# Side-chain replacements in a minibinder against a Mycena EthD domain-containing protein

Target, the Mycena EthD domain-containing protein: MSIPPASQSLLLVHSIPAANIAAEDFNAWHASRHAAHLAMAGITSGLRYKAIDGKQPTWMALYETTSTDLPPVHVPFAIEQEVVSRLERNSYTLITSRTHPNTRPTAIPADILYLFHLDFPPEREDEFNEWYDGEQTNLYMKVPGWLRLRRYRLHSYDDEQPQVPRRFFTLHEFNNPEFADTPEYMDLVMGTERVREITKAVVGVEVRVFELQRE

Starting binder: MEDVIEKLKGIEDRVLLRRALKILIDNIDDPSILWKIFRFVLEAMNGVDDEEEREELIELIEKIYEKLDENK

The two are predicted to dock like this:
């Protein structure tokens, strides 16, 4: 049995609860919005994640989609501003998908999502993407618990967001939260002379760690 | 030692944070702890658009690599 190919499009939704909202009220709103997305034509799957890195945004939803142009979702709450302090919708197209040969279908979706963003100088983007998709990914495959990755390019986003989203990101799926404590991660993935050289050339980095919310 | 990393999270002044990190890196030899500091520095680069600050954070990463090489 094989794992289905990744969808060509992804909708990423970030939300931060309002400061005084009760958790059960936020969760009810979040679940209603999630169900509304899953009912839309063009969404083939959807997963919810909570950050375990202590950083904002705390909540993320990922929807695999057949199109980058999906209509807005309507939730029956009339006062969204009282539920969320920040809501962002970003649309992406797939660059690359790689799955470890040993990953079983029952291991997907993984419990841990490691989100890794690198921004490159524009004139060198092809060079760095080729490096990451080849050499660097091959090293990640040696880290115990690495299951697969998907890399994306930003397509569109809501114009009124406080920050412009990064143009590229990588989703690594791991079966455990302690992957970064392994010698393979430390020495092979982050410790090579090539990574040391590449680190000098990147113009932006973002690292996030999320846990899958199974409901 | 994880208390030290939690104290770093409380430093809001970015210049003071980088000075504290430099002192910490200079005084830590344990590779497990050095890698935790490495991850903290990498994450401290999140959203940094000031070139001088980014270069200083990269220098801290390079120092951690040097310390890790010395312990091998």

All structures and effects on binding were computed with a model, not measured.

## Arg39Leu and Asn46Asp

Computed binding went up when the starting binder received Arg39Leu and Asn46Asp. Asp46 formed a salt bridge with target Arg166 and hydrogen-bonded to the target backbone at Val205, whereas Asn46 had bonded at Val207. Leu39 gave up arginine's salt bridge to target Asp181 and made only glancing contacts. The new charge pair may have outweighed that loss, though neither replacement was tested alone. This design became the reference, the base for further changes.

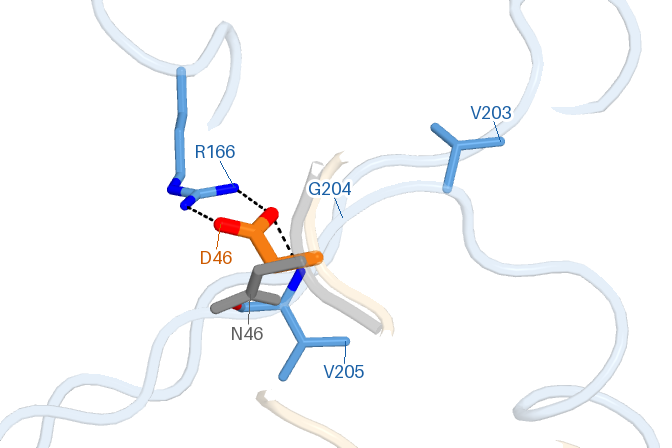
Asn46Asp, with the old binder overlaid on the new pose: old side chain gray, new orange, and target Arg166, Val203, Gly204 and Val205 blue. The close-ups each come from a single predicted structure, whose polar contacts are dashed; the description keeps to bonds found in a majority of the models.

## Phe38Leu and Leu39Arg

Phe38Leu with Leu39Arg came out behind the reference in the prediction. The smaller Leu38 only grazed target Met190, against which phenylalanine had packed. Arg39 hydrogen-bonded to target Tyr185 but put a charged side chain against the target's nonpolar Val207. Either change could have been responsible, and neither was kept.

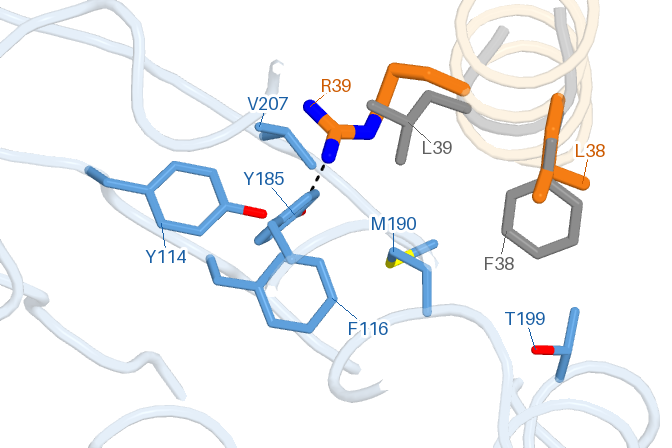
Leu39Arg and Phe38Leu near target Phe116, Tyr185, Met190 and Val207.

## Lys36His and Tyr65Gln

Lys36His and Tyr65Gln were predicted to impair binding severely and were dropped. In the reference, Lys36 had merely brushed target Asp181, while Tyr65 had lain against target Arg196 and hydrogen-bonded to the Met190 backbone. That made the lost tyrosine the likelier cause, but the new design could not be placed reliably on the target.

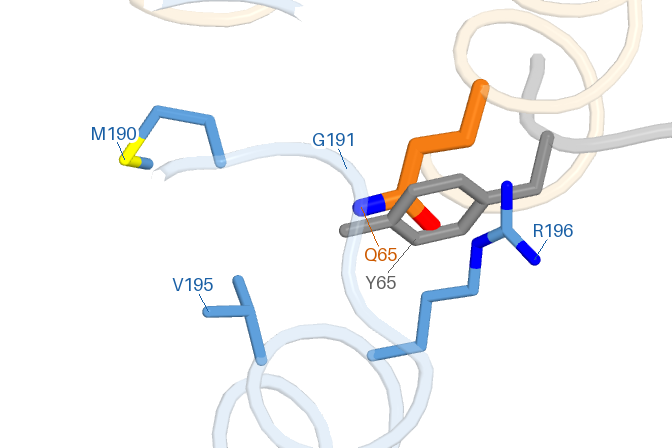
Tyr65Gln with target Met190, Gly191, Val195 and Arg196.

## Phe38Tyr and Glu43Arg

With Phe38Tyr and Glu43Arg, computed binding went down sharply, so the reference stood. The new pose was too uncertain to interpret. Judging from the old contacts, Arg43 may have turned a salt bridge with target Lys55 into repulsion, while Tyr38 added a polar hydroxyl to a ring that had rested on target Met190.

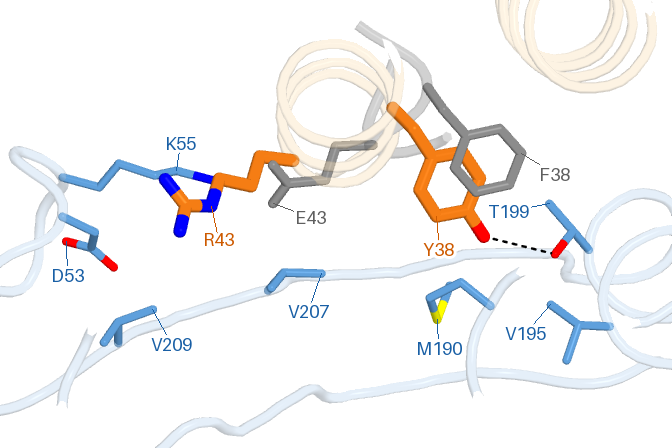
Glu43Arg and Phe38Tyr with target Lys55, Met190, Thr199 and Val207.

## Ser32Lys and Glu62Asp

The design carrying Ser32Lys and Glu62Asp came out ahead in the prediction and became the reference. Ser32 had hardly reached target Met186, but the longer lysine packed against both it and Asp181. Asp62 paired with target Arg196 as well as Lys200, and binder Glu66 took over an Arg196 salt bridge from binder Asp69. The gain could have come from either site.

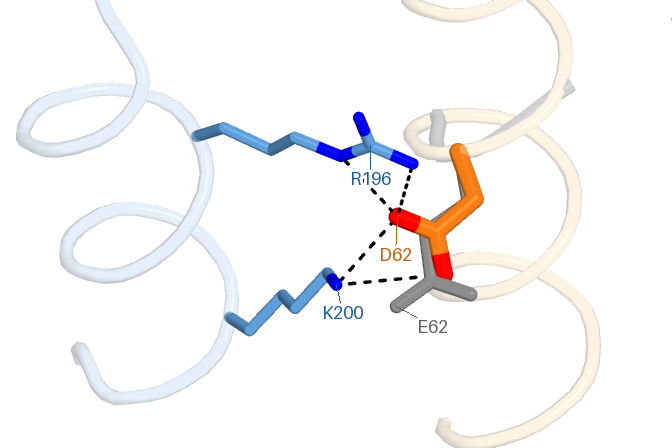
Glu62Asp beside target Arg196 and Lys200.

## Leu24Phe and Glu66Asp

Leu24Phe and Glu66Asp were predicted to improve binding, and both were carried into the reference. Position 24, in the binder's second helix, had no persistent target contact before or after. Asp66, in the fourth helix, kept glutamate's salt bridge to target Arg196. The contacts therefore did not explain the gain.

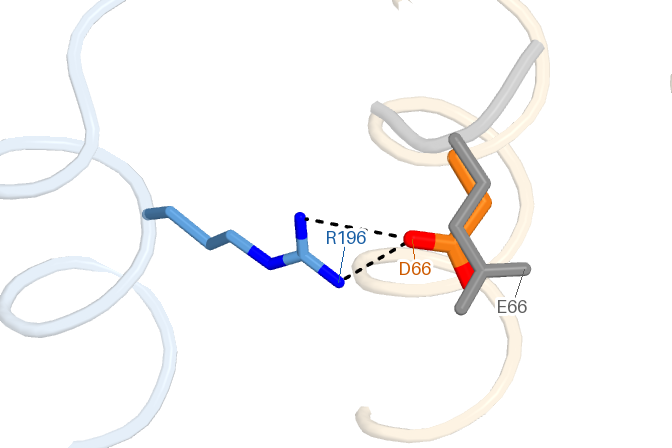
Glu66Asp beside target Arg196.

## Leu42Ile and Asp69Glu

Computed binding stayed about level with Leu42Ile and Asp69Glu, which were not adopted. From the third helix, Leu42 had touched target Phe116, Thr199 and Val205, while the beta-branched isoleucine retained only Val205. Unlike Asp69, Glu69 did not stay near the like-charged target Glu193, so less repulsion may have offset poorer packing.

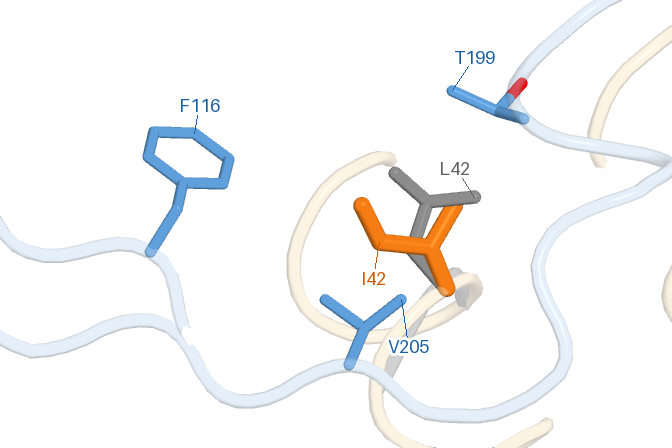
Leu42Ile with target Phe116, Thr199 and Val205.

## Leu39Phe and Asp69Gly

Leu39Phe plus Asp69Gly roughly tied with the reference in the prediction and did not displace it. By now Leu39 packed against target Phe116 and Val207, and the larger ring added Tyr185 and Met190. Gly69 removed the charge near target Glu193. Binder Glu43 and Asp46 each lost some packing, however, perhaps cancelling those benefits.

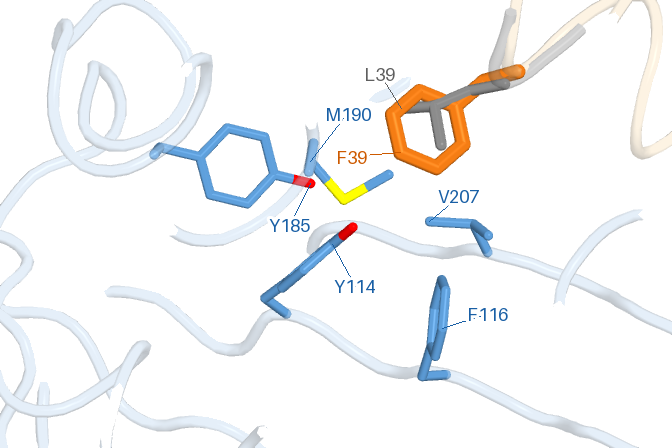
Leu39Phe among target Phe116, Tyr185, Met190 and Val207.

## Glu43Gly and Asp62Glu

Glu43Gly and Asp62Glu sent computed binding steeply down and were discarded. Glycine lost the salt bridge to target Lys55, the hydrogen bond to the Val207 backbone and most of the packing there. It also tends to destabilize helices. Glu62 still bridged target Arg196 and Lys200, which pointed to position 43 without isolating it.

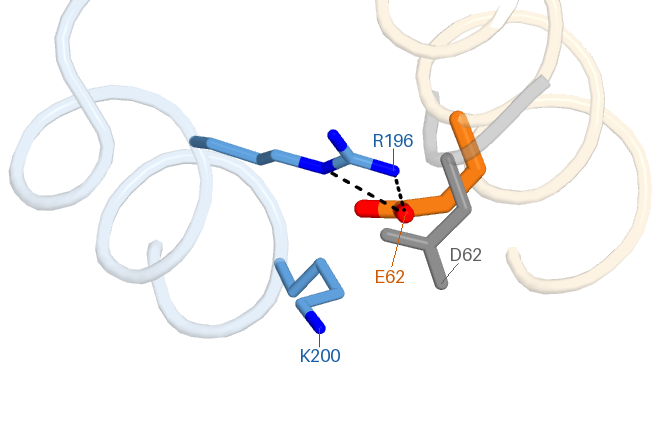
Asp62Glu beside target Arg196 and Lys200.

## Asp46Leu and Tyr65Arg

Asp46Leu with Tyr65Arg came out far behind in the prediction, leaving the reference unchanged. Leu46, in the loop after the third helix, still touched target Arg166 but lost both the salt bridge and the bond to the Val205 backbone. Arg65 found backbone hydrogen bonds at target Gly191 and Thr192, yet brought a positive charge beside Arg196. Both replacements plausibly worsened the charge match.

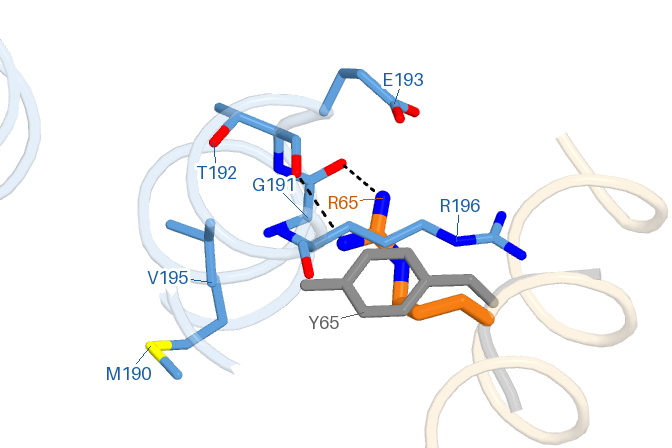
Tyr65Arg near target Met190, Gly191, Thr192 and Arg196.

## Asp46Asn and Asp62Glu

Two reversions, Asp46Asn and Asp62Glu, were predicted to impair binding and were not retained. Neutral Asn46 kept the hydrogen bond to the target's Val205 backbone but lost the Arg166 salt bridge and the Gly204 contact. Since Glu62 preserved its charge pairs, the result suggested that the negative charge at 46 mattered.

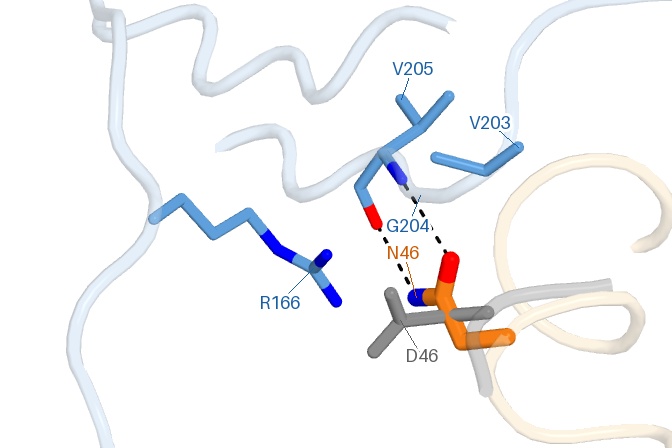
Asp46Asn near target Arg166, Gly204 and Val205.

## Leu42Met and Asp62Glu

Computed binding went far down with Leu42Met and Asp62Glu, and the reference held. The more flexible Met42 kept target Thr199 and Val205 but lost Phe116, while Glu62 again paired with target Arg196 and Lys200. These modest shifts did not fully explain so large a drop, and the extra length at 62 may have had its own cost.

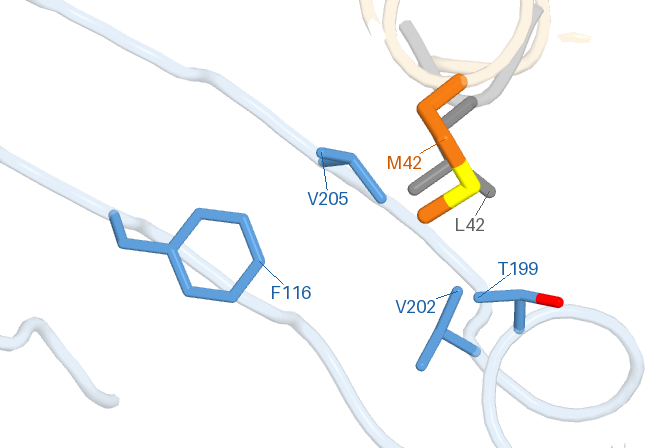
Leu42Met among target Phe116, Thr199, Val202 and Val205.

## Asp62Asn and Tyr65Phe

The prediction put Asp62Asn with Tyr65Phe far behind, and the pair was set aside. Asn62 traded salt bridges with target Arg196 and Lys200 for a hydrogen bond to Lys200. Lacking the hydroxyl, Phe65 stayed against Arg196 but lost the bond to the target's Met190 backbone. Binder Asp66 also lost its salt bridge. Preserving shape without the polar chemistry was apparently not enough.

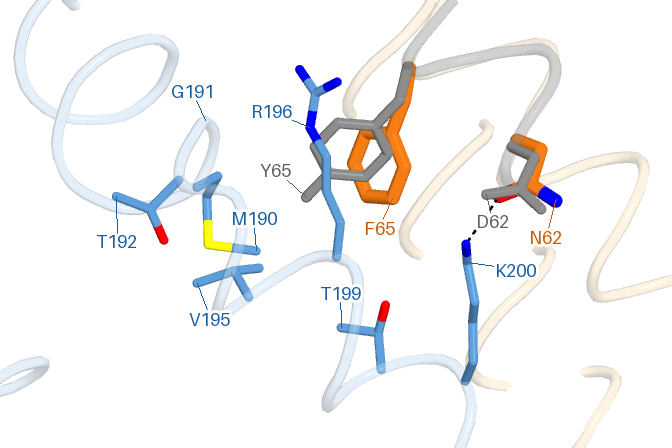
Tyr65Phe and Asp62Asn near target Met190, Arg196 and Lys200.

## Phe38Lys and Glu43Asn

Phe38Lys and Glu43Asn were predicted to impair binding greatly, so neither was kept. Lys38 still lay against target Met190 and Thr199, probably an uncomfortable setting for a charge. The shorter, neutral Asn43 lost the salt bridge to target Lys55 and only skimmed the strand from Val205 to Val207.

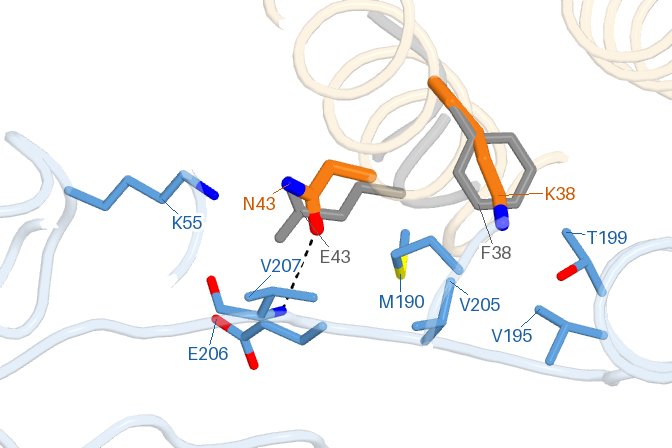
Glu43Asn and Phe38Lys with target Lys55, Met190, Thr199 and Val207.

## Lys32Glu and Glu43Val

After Lys32Glu and Glu43Val, computed binding went down, and the reference remained. Glu32 kept contact with target Met186 but set a negative charge near Asp181. Val43 still touched target Val207, without the backbone hydrogen bond or the Lys55 salt bridge. Poorer electrostatics at either site could have accounted for the decline.

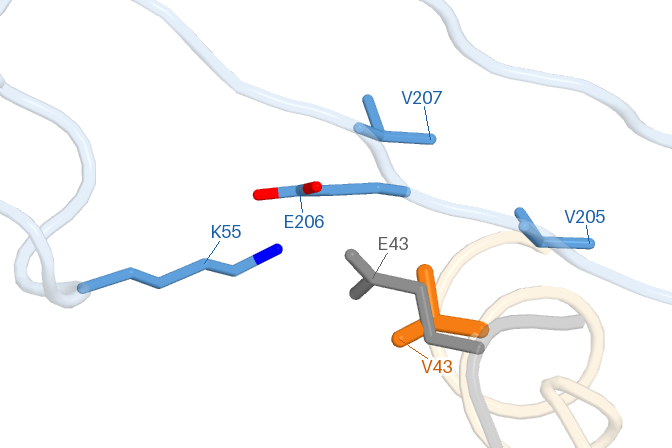
Glu43Val near target Lys55, Val205, Glu206 and Val207.

## Arg54Gly and Ile58Gly

The design with Arg54Gly and Ile58Gly finished far behind in the prediction and was dropped. Gly54 lost arginine's hydrogen bonds to the target backbone at Lys200 and Val202, and Gly58 scarcely reached Lys200, against which isoleucine had packed. Two glycines may also have loosened the binder's fourth helix.

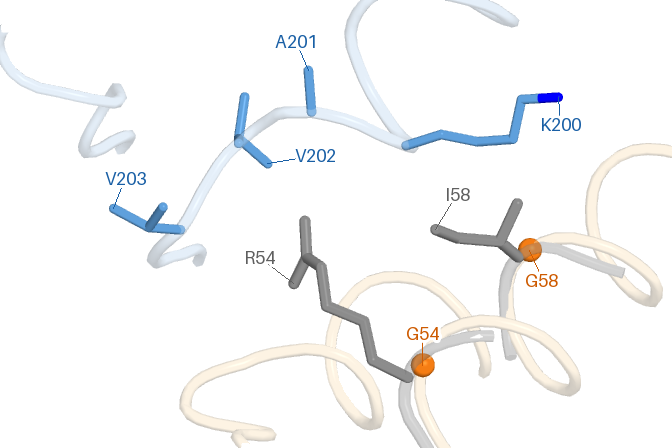
Arg54Gly and Ile58Gly alongside target Lys200 through Val203.

## Glu43Tyr and Tyr65Trp

Glu43Tyr and Tyr65Trp were predicted to impair binding heavily and were not adopted. Tyr43 swapped the salt bridge with target Lys55 for a hydrogen bond. Trp65 spread over more of the target between Met190 and Arg196 but lost the Met190 backbone bond. Broader aromatic contact seemingly could not replace those specific polar interactions.

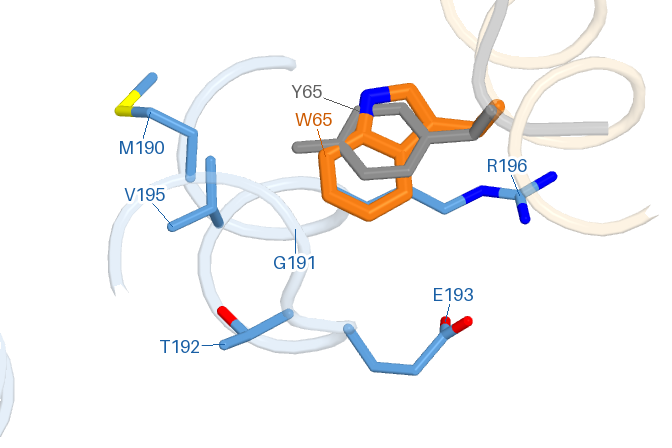
Tyr65Trp near target Met190, Gly191, Thr192, Val195 and Arg196.

## The resulting binder and the target's preferences

The best design combined Leu24Phe, Ser32Lys, Arg39Leu, Asn46Asp, Glu62Asp and Glu66Asp. It came out far ahead of the start in the prediction, with a confidently modelled interface.

Final binder: MEDVIEKLKGIEDRVLLRRALKIFIDNIDDPKILWKIFLFVLEAMDGVDDEEEREELIELIDKIYDKLDENK

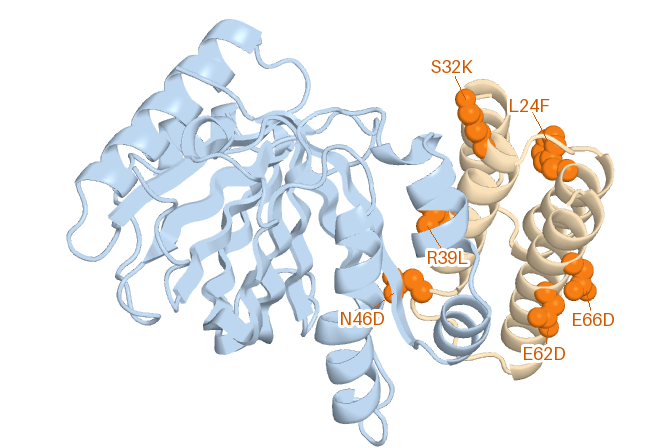
The final complex, with the target pale blue, the binder pale orange and the replaced side chains as orange spheres.

The predictions favored acidic binder residues facing the target's basic ones: Glu43 for Lys55, Asp46 for Arg166, Asp62 for Arg196 and Lys200, and Asp66 for Arg196. These accompanied a nonpolar binder face of Trp35 (never varied), Phe38, Leu39 and Leu42, which covered target Phe116, Met186, Met190, Val205 and Val207. Phenylalanine also appeared tolerable at 39. Binder Arg54 and Tyr65 supplied hydrogen bonds to the target backbone, while Lys32 and Ile58 added packing.

Because replacements came in pairs, each single-site preference remained an inference. On the binder, the predictions argued against removing the negative charge at 43, 46 or 62, lengthening Asp62, making 32 acidic, putting a smaller or more polar residue at 38, using methionine at 42, replacing Tyr65, or cutting Arg54 and Ile58 back to glycine.